Biochemist: The target is a Streptomyces resolvase/invertase-type recombinase catalytic domain-containing protein: MRPPSGTPLAFIYDRCATDRKVILRLRLDACRAQAEELGWEIAGEWVDDGDNALTNDRRPAFDSMCDVMAEYGRARLVLCLVHDWDRIARDGIASSVLRRRVMLAGGHCETASGESDDHAPGALATPSVRVP

The starting nanobody, numbered sequentially, is: QVQLQESGGGLVQAGDSLRLSCAASGREFDSVSMGWFRQAPGKEREFVAASTGSGIYADSVKGRFTISRNNAKNTVYLQMNSLKPEDTAVYYCVAWPKGGVFSGVTPIVVKYWGQGTQVTVSS

Folding the sequences together gives this model.
């Protein structure tokens, strides 16, 4: 399959361990604003909450997001868009595992501030996003 | 696989109410979220409602439409009150992979579409 030249399809993900709907809404709005600024299409928003965001490694919304990404990633550019890396996991090892699952689904992860794990962190400045 | 069958469409007058039903069958019914889209003639399909939490609704139908679910019957309902001619459309029952959708989905990720049921609202 040839790589598509079309508009990326963003899958917005969040996790919220508390009933903090105002903060969740603000984070999701930031993700939507970033996607709109970059001209990306939005597939939807997947949110793990309550116990699914806390002590269990089970993430049913994350799992569902990856399954849907795999279906579309064969034909178009797909990515997981989060407000910040803590939305995936605070623990670095857990974060690396979950972000690898996104890569196995055919995509990569980006933050609402423009950071991307598609490339290694560069030289001088802040992490991971390769902005000159 | 999930199969979706809508019913309850028809011709009504403005201000009337109508209730759509969608019976779901097949294995993996517990693995999908369900909702409704509609398509007016010459227009794109648009999200109407999702049966998640207390319900998610498009702005154009908030306060008039109510989505509900009977898990024992694997059936989702759309109660449509105060119908307007602008509600005239084919209504599709839809399903997508289960997850914590916050504000609805776009047609790109809908996995299963029903055949549609026509709702016509005359003035």
């Amino acid at each position: 399959m040839r790589p598509p030249s079309g508009t990326p399809l963003a899958f917005i993900y969040d996790r919220c361990a508390t009933d903090r709907k105002v903060i969740l809404r603000l984070r999701l709005d930031a993700c939507r604003a970033q996607a709109e600024e970059l001209g990306w299409e939005i597939a939807g928003e997947w949110v793990d909450d309550g116990d699914n965001a806390l002590t269990n490694d089970r993430r049913p919304a994350f799992d569902s997001m990856c399954d849907v990404m795999a279906e579309y990633g064969r034909a178009r550019l797909v990515l997981c868009l989060v407000h910040d890396w803590d939305r995936i996991a605070r623990d670095g090892i857990a974060s690396s595992v979950l972000r690898r699952r996104v890569m196995l689904a055919g995509g990569h992860c980006e933050t609402a501030s423009g950071e991307s794990d598609d490339h290694a962190p560069g030289a001088l400045a802040t992490p991971s996003v390769r902005v000159p | 696989q999930v199969q979706l069958q809508e019913s309850g469409g028809g011709l009504v007058q403005a201000g009337d109410s109508l209730r759509l039903s969608c019976a779901a069958s097949g294995r993996e019914f517990d693995s999908v979220s369900m909702g409704w889209f509609r398509q007016a003639p010459g227009k794109e399909r648009e999200f109407v409602a999702a049966s998640t939490g207390s319900g998610i609704y498009a702005d154009s139908v908030k306060g008039r439409f109510t989505i509900s679910r009977n898990n024992a019957k694997n059936t989702v309902y759309l109660q449509m009150n105060s119908l307007k001619p602008e509600d005239t459309a084919v209504y599709y029952c839809v399903a997508w992979p289960k997850g914590g959708v916050f504000s609805g989905v776009t047609p790109i990720v809908v996995k299963y579409w029903g055949q549609g049921t026509q709702v016509t609202v005359s003035s």

Structural biologist: All structures and binding effects here are computed, not measured.

Biochemist: Would P97I+V109I, in the binder's CDR3, make a stronger or weaker binder?

Structural biologist: Weaker, by prediction. Both original residues rest on the target's helical V68, and V109 also touches target A43. The variant has no reliable docking position. Perhaps the extra bulk or the loss of proline's rigidity is to blame, but the mutations can't be separated. We keep the starting sequence.

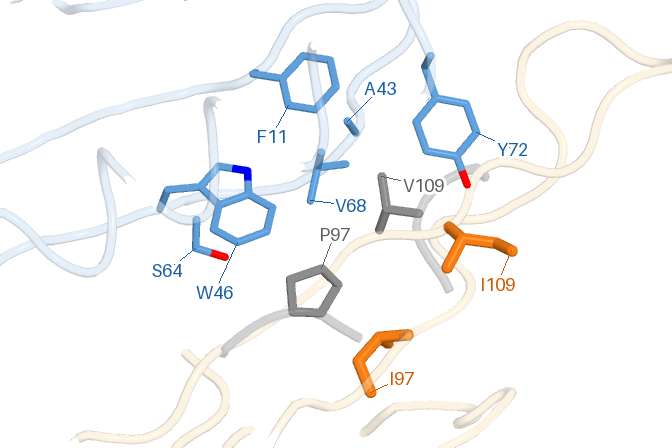
P97I+V109I near target A43 and V68, with old side chains gray, new ones orange and target residues blue. Dashes in these pictures mark polar contacts in a single prediction; the description keeps to bonds found in a majority of the models.

Biochemist: Does G104Y hurt binding?

Structural biologist: No, it's predicted to help. Glycine only grazes target G44, whereas tyrosine lies against target R32 and E45 and forms a backbone-to-backbone hydrogen bond with E45. Binder F102 loses its packing, while binder T106 and I108 gain some. Pairing with the target's strand plausibly steadies CDR3. This becomes the working design.

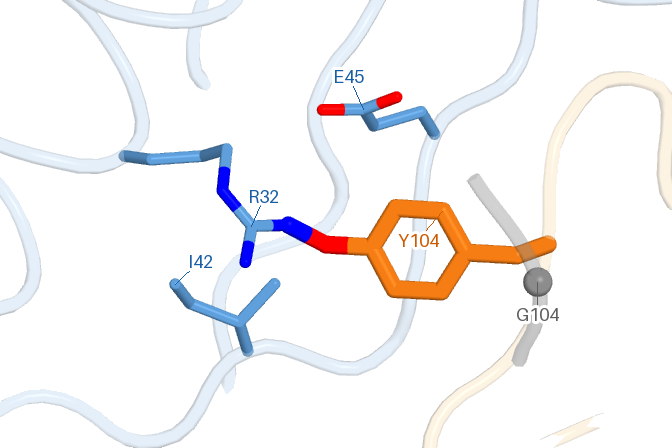
G104Y with target R32, I42 and E45.

Biochemist: Would V109S loosen the binder's grip?

Structural biologist: Yes, the expected grip weakens. Valine contacts target A43 and Y72, with a backbone hydrogen bond to Y72. Serine bonds to A43's backbone instead, the binder shifts, and its T106 loses hydrogen bonds to target I42 and A43. This spot seems to prefer a nonpolar side chain, so valine stays.

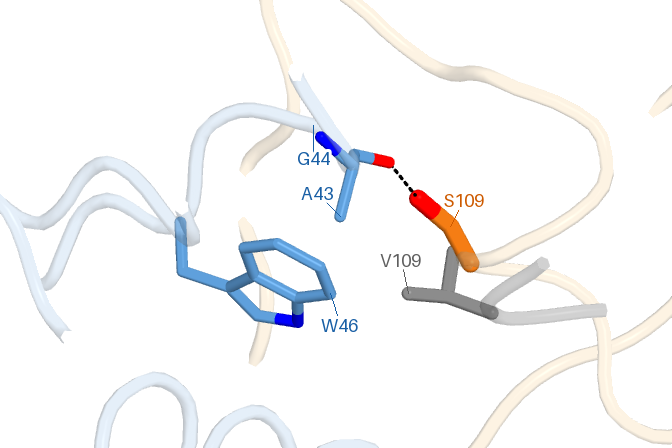
V109S with target A43, G44 and W46, the old binder overlaid on the new pose.

Biochemist: What's your verdict on P97D+G100F+S103G?

Structural biologist: Very unfavourable in the prediction, with no convincing complex. In the working design, P97 touches target E71 and Y72, G100's backbone bonds to target W46 and S64, and S103 pairs with target E45. Aspartate near E71 could be repelled, though any of the three might be responsible. None is kept.

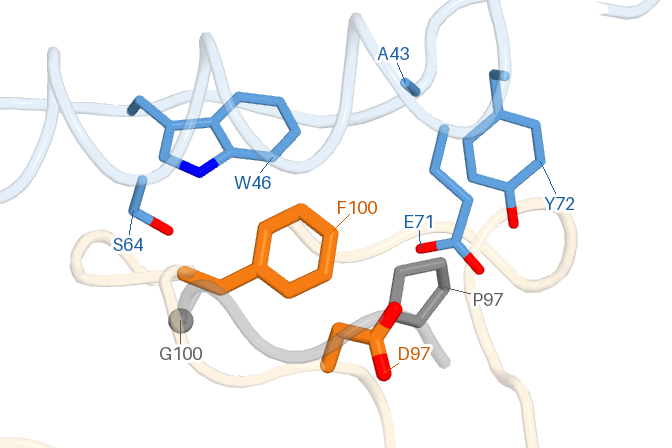
P97D and G100F with target W46, S64, E71 and Y72.

Biochemist: How does G99N affect affinity?

Structural biologist: Predicted affinity increases. Glycine offers just a backbone hydrogen bond to target S64. Asparagine hydrogen-bonds to target W46 and nestles against W46 and V68, apparently bridging the target's strand and helix. N99 joins the working design.

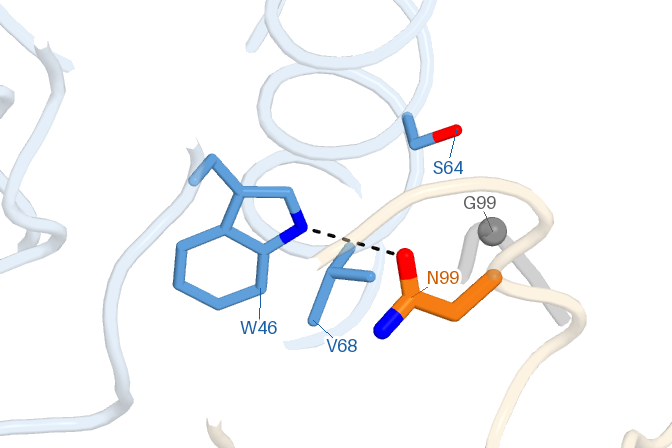
G99N with target W46, S64 and V68.

Biochemist: Suppose we introduce V101I+T106R+V109I. Is binding predicted to drop?

Structural biologist: Yes, steeply, and no dependable pose emerges. V101 sits on target P60 and A61, T106 bonds to the backbone of target I42 and A43, and V109 lies against target A43 and Y72. Enlarging all three may crowd the interface, but I can't single one out. All are discarded.

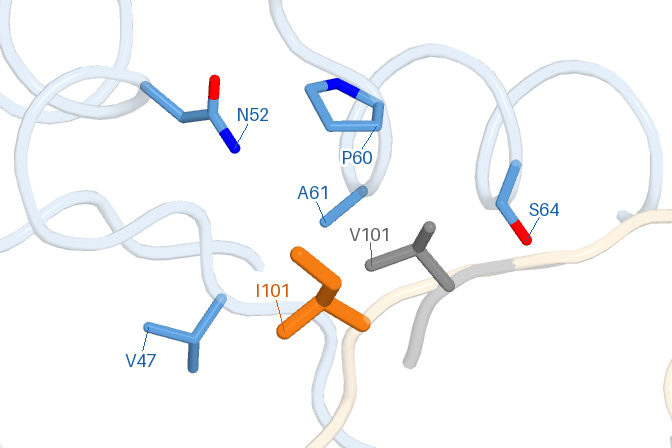
V101I with target P60, A61 and S64.

Biochemist: Is Y104E a stronger or weaker binder?

Structural biologist: Much weaker, as modelled. Tyrosine both packs against target E45 and pairs with its backbone; with glutamate, the binder can't be placed reliably. Repulsion between neighbouring carboxylates is a likely cause. Tyrosine remains.

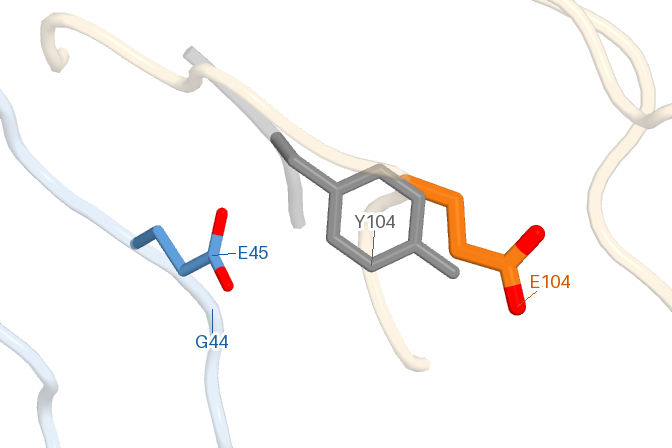
Y104E with target G44 and E45.

Biochemist: Before I order G100F+Y104S, does it hurt binding?

Structural biologist: Yes, predicted binding suffers. Position 100 trades a backbone hydrogen bond to target S64 for contact with target V68. Serine keeps the backbone pairing with target E45 but replaces tyrosine's packing with a hydrogen bond. Binder N99 also loses its W46 bond and V68 contact. Either mutation could be at fault, and neither goes forward.

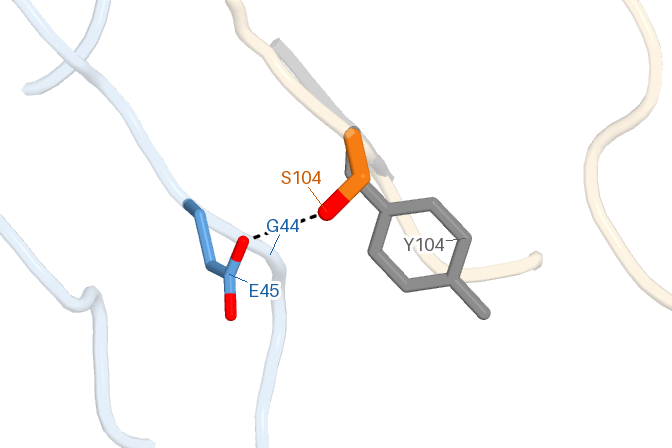
Y104S with target G44 and E45.

Biochemist: Would T106N weaken the grip?

Structural biologist: Yes, the computed loss is large. Threonine's side chain hydrogen-bonds to the backbone of target I42 and A43. Asparagine retains the I42 bond, along with packing and backbone pairing at A43, but loses the side-chain bond to A43, and the binder shifts. Threonine's short, branched shape probably positions its hydroxyl better for this loop. We keep it.

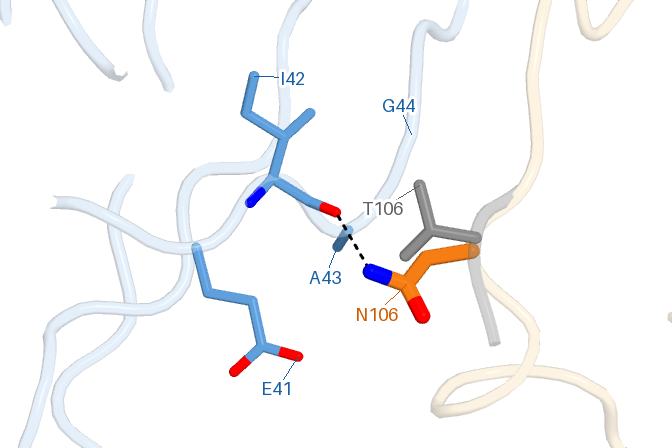
T106N with target E41, I42 and A43.

Biochemist: And your verdict on K98W+K111H?

Structural biologist: Highly favourable: predicted binding rises sharply. K98 only brushes target V68, while tryptophan packs against it. Histidine gives up K111's salt bridge with target E71 and scarcely reaches E71 or Y72. Binder I108 gains a backbone bond to Y72, though binder N99 loses its W46 bond and V68 contact. Covering nonpolar V68 may help, but the credit belongs to the pair, and both enter the working design.

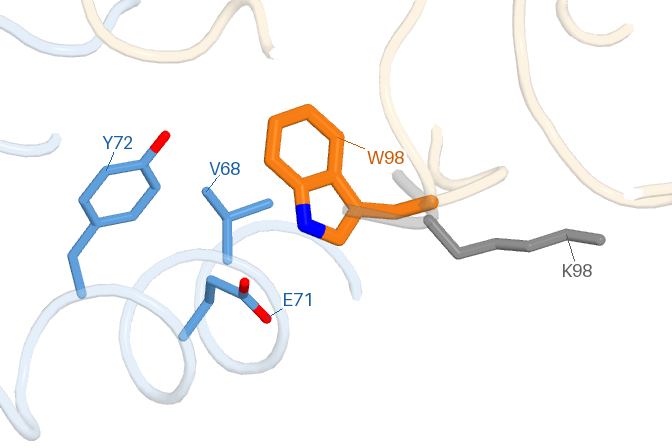
K98W with target V68, E71 and Y72.

Biochemist: What does Y104I do to affinity?

Structural biologist: Nothing discernible in the prediction. Isoleucine preserves tyrosine's backbone pairing with target E45 and adds packing there. An aromatic ring therefore seems unnecessary, but with no clear gain, tyrosine stays.

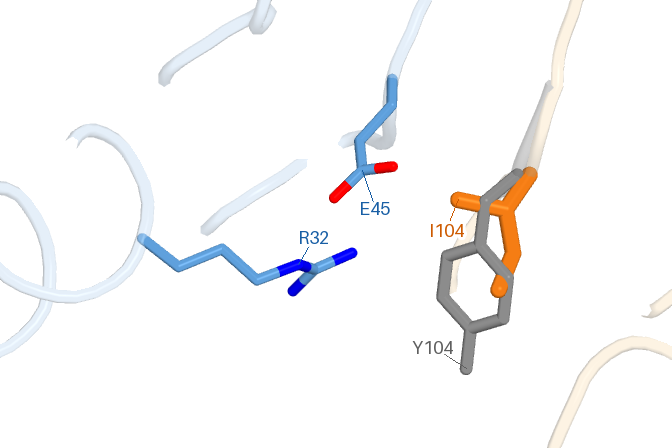
Y104I with target R32 and E45.

Biochemist: With Y104D, is binding predicted to drop?

Structural biologist: Yes, drastically. Where tyrosine pairs with target E45, aspartate leaves no trustworthy bound arrangement. Like glutamate, it would put negative charge beside an acidic residue, which probably explains both results. The working design is unchanged.

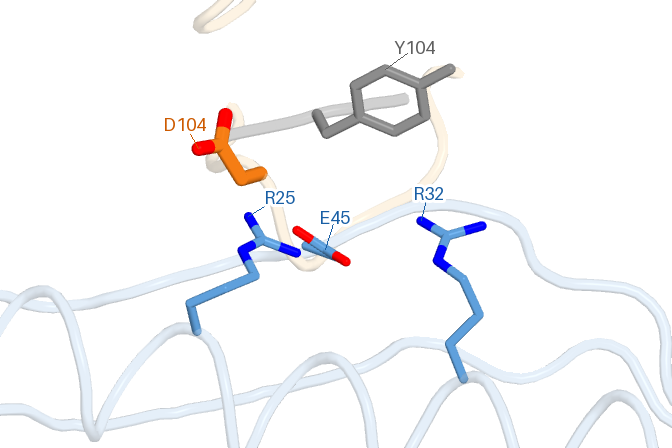
Y104D with target R25, R32 and E45, the variant overlaid on the earlier pose.

Biochemist: Would you call S33N+S103K+V105I stronger or weaker?

Structural biologist: Stronger, according to the prediction. Position 33, in CDR1, makes no consistent target contact either way. Lysine keeps serine's pairing and packing with target E45 and extends to target L28 and V47. Its long, positive side chain plausibly suits that setting, although no salt bridge appears. Isoleucine, like valine, rests on target W46. Binder H111 gains a hydrogen bond to target E71, while binder V101 loses one to target S64. All three are carried forward, their separate contributions unknown.

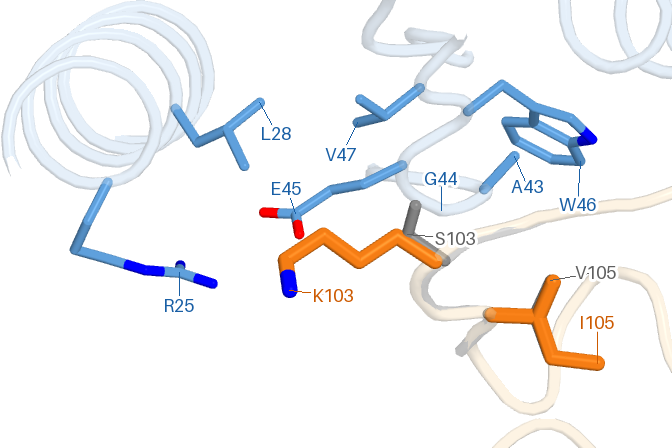
S103K and V105I with target L28, E45, W46 and V47.

Biochemist: Does F102N+T106N hurt binding?

Structural biologist: Yes, severely in the model, which finds no credible pose. The variant replaces the phenyl ring against target W46 and the threonine that bonds to target I42 and A43. T106N was already costly alone, so F102N's share is unclear. Both are dropped.

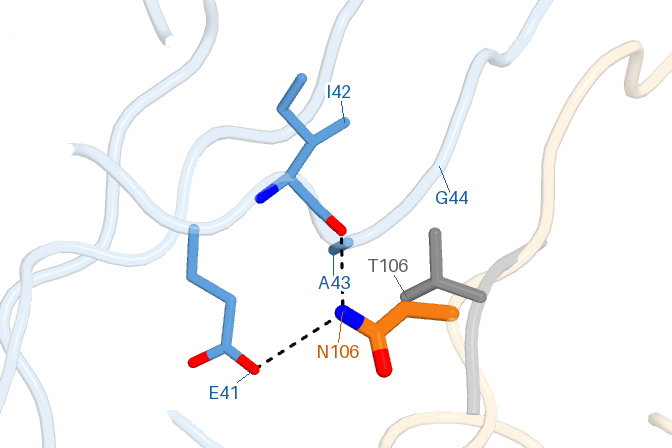
T106N with target E41, I42, A43 and G44.

Biochemist: Would F102L hurt the grip?

Structural biologist: Yes, it's expected to weaken greatly. Phenylalanine packs against target W46, but leucine only skims W46 and E45, and binder K103 loses contact with target L28. Being hydrophobic seems insufficient here; the broad, flat ring probably matters. Phenylalanine stays.

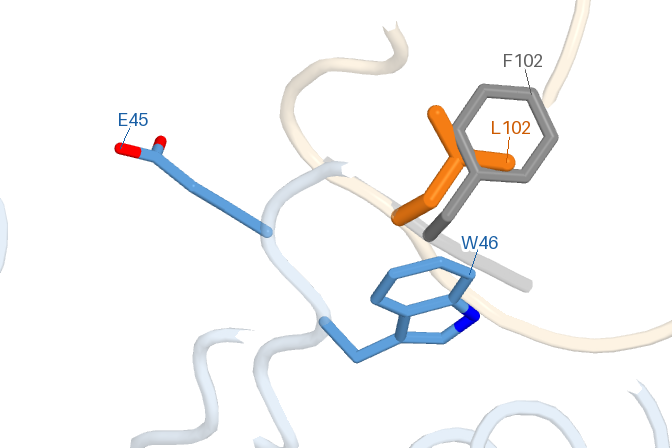
F102L with target E45 and W46.

Biochemist: Which design comes out best overall?

Structural biologist: The one carrying S33N+K98W+G99N+S103K+G104Y+V105I+K111H. It has a confidently modelled interface and is predicted to bind far better than the start: QVQLQESGGGLVQAGDSLRLSCAASGREFDSVNMGWFRQAPGKEREFVAASTGSGIYADSVKGRFTISRNNAKNTVYLQMNSLKPEDTAVYYCVAWPWNGVFKYITPIVVHYWGQGTQVTVSS

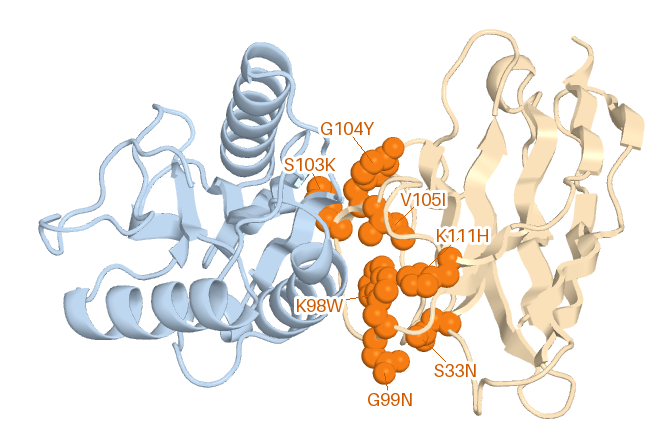
The whole final complex, target pale blue and binder pale orange, with side chains that differ from the start as orange spheres.

Biochemist: So what does this target want from a binder?

Structural biologist: The predictions favor a CDR3 that follows the target's strand and covers the adjacent helix. Binder K103 and Y104 pair with target E45's backbone, and position 104 takes a large uncharged side chain, tyrosine or isoleucine. They favor threonine at 106 for the backbone of target I42 and A43, and an aromatic ring at 102 against target W46, accompanied by binder I105.

Nonpolar side chains cover the rest: binder W98 and V109 on target V68, binder V101 on target P60 and A61, and binder I108 on target L9. Polar links run from binder N99's backbone to target S64, from binder H111 to target E71, and from CDR2's D59 to target R25, a salt bridge no variant tests. On the binder, the predictions argue against acids at 104, asparagine at 106, leucine at 102 and serine at 109.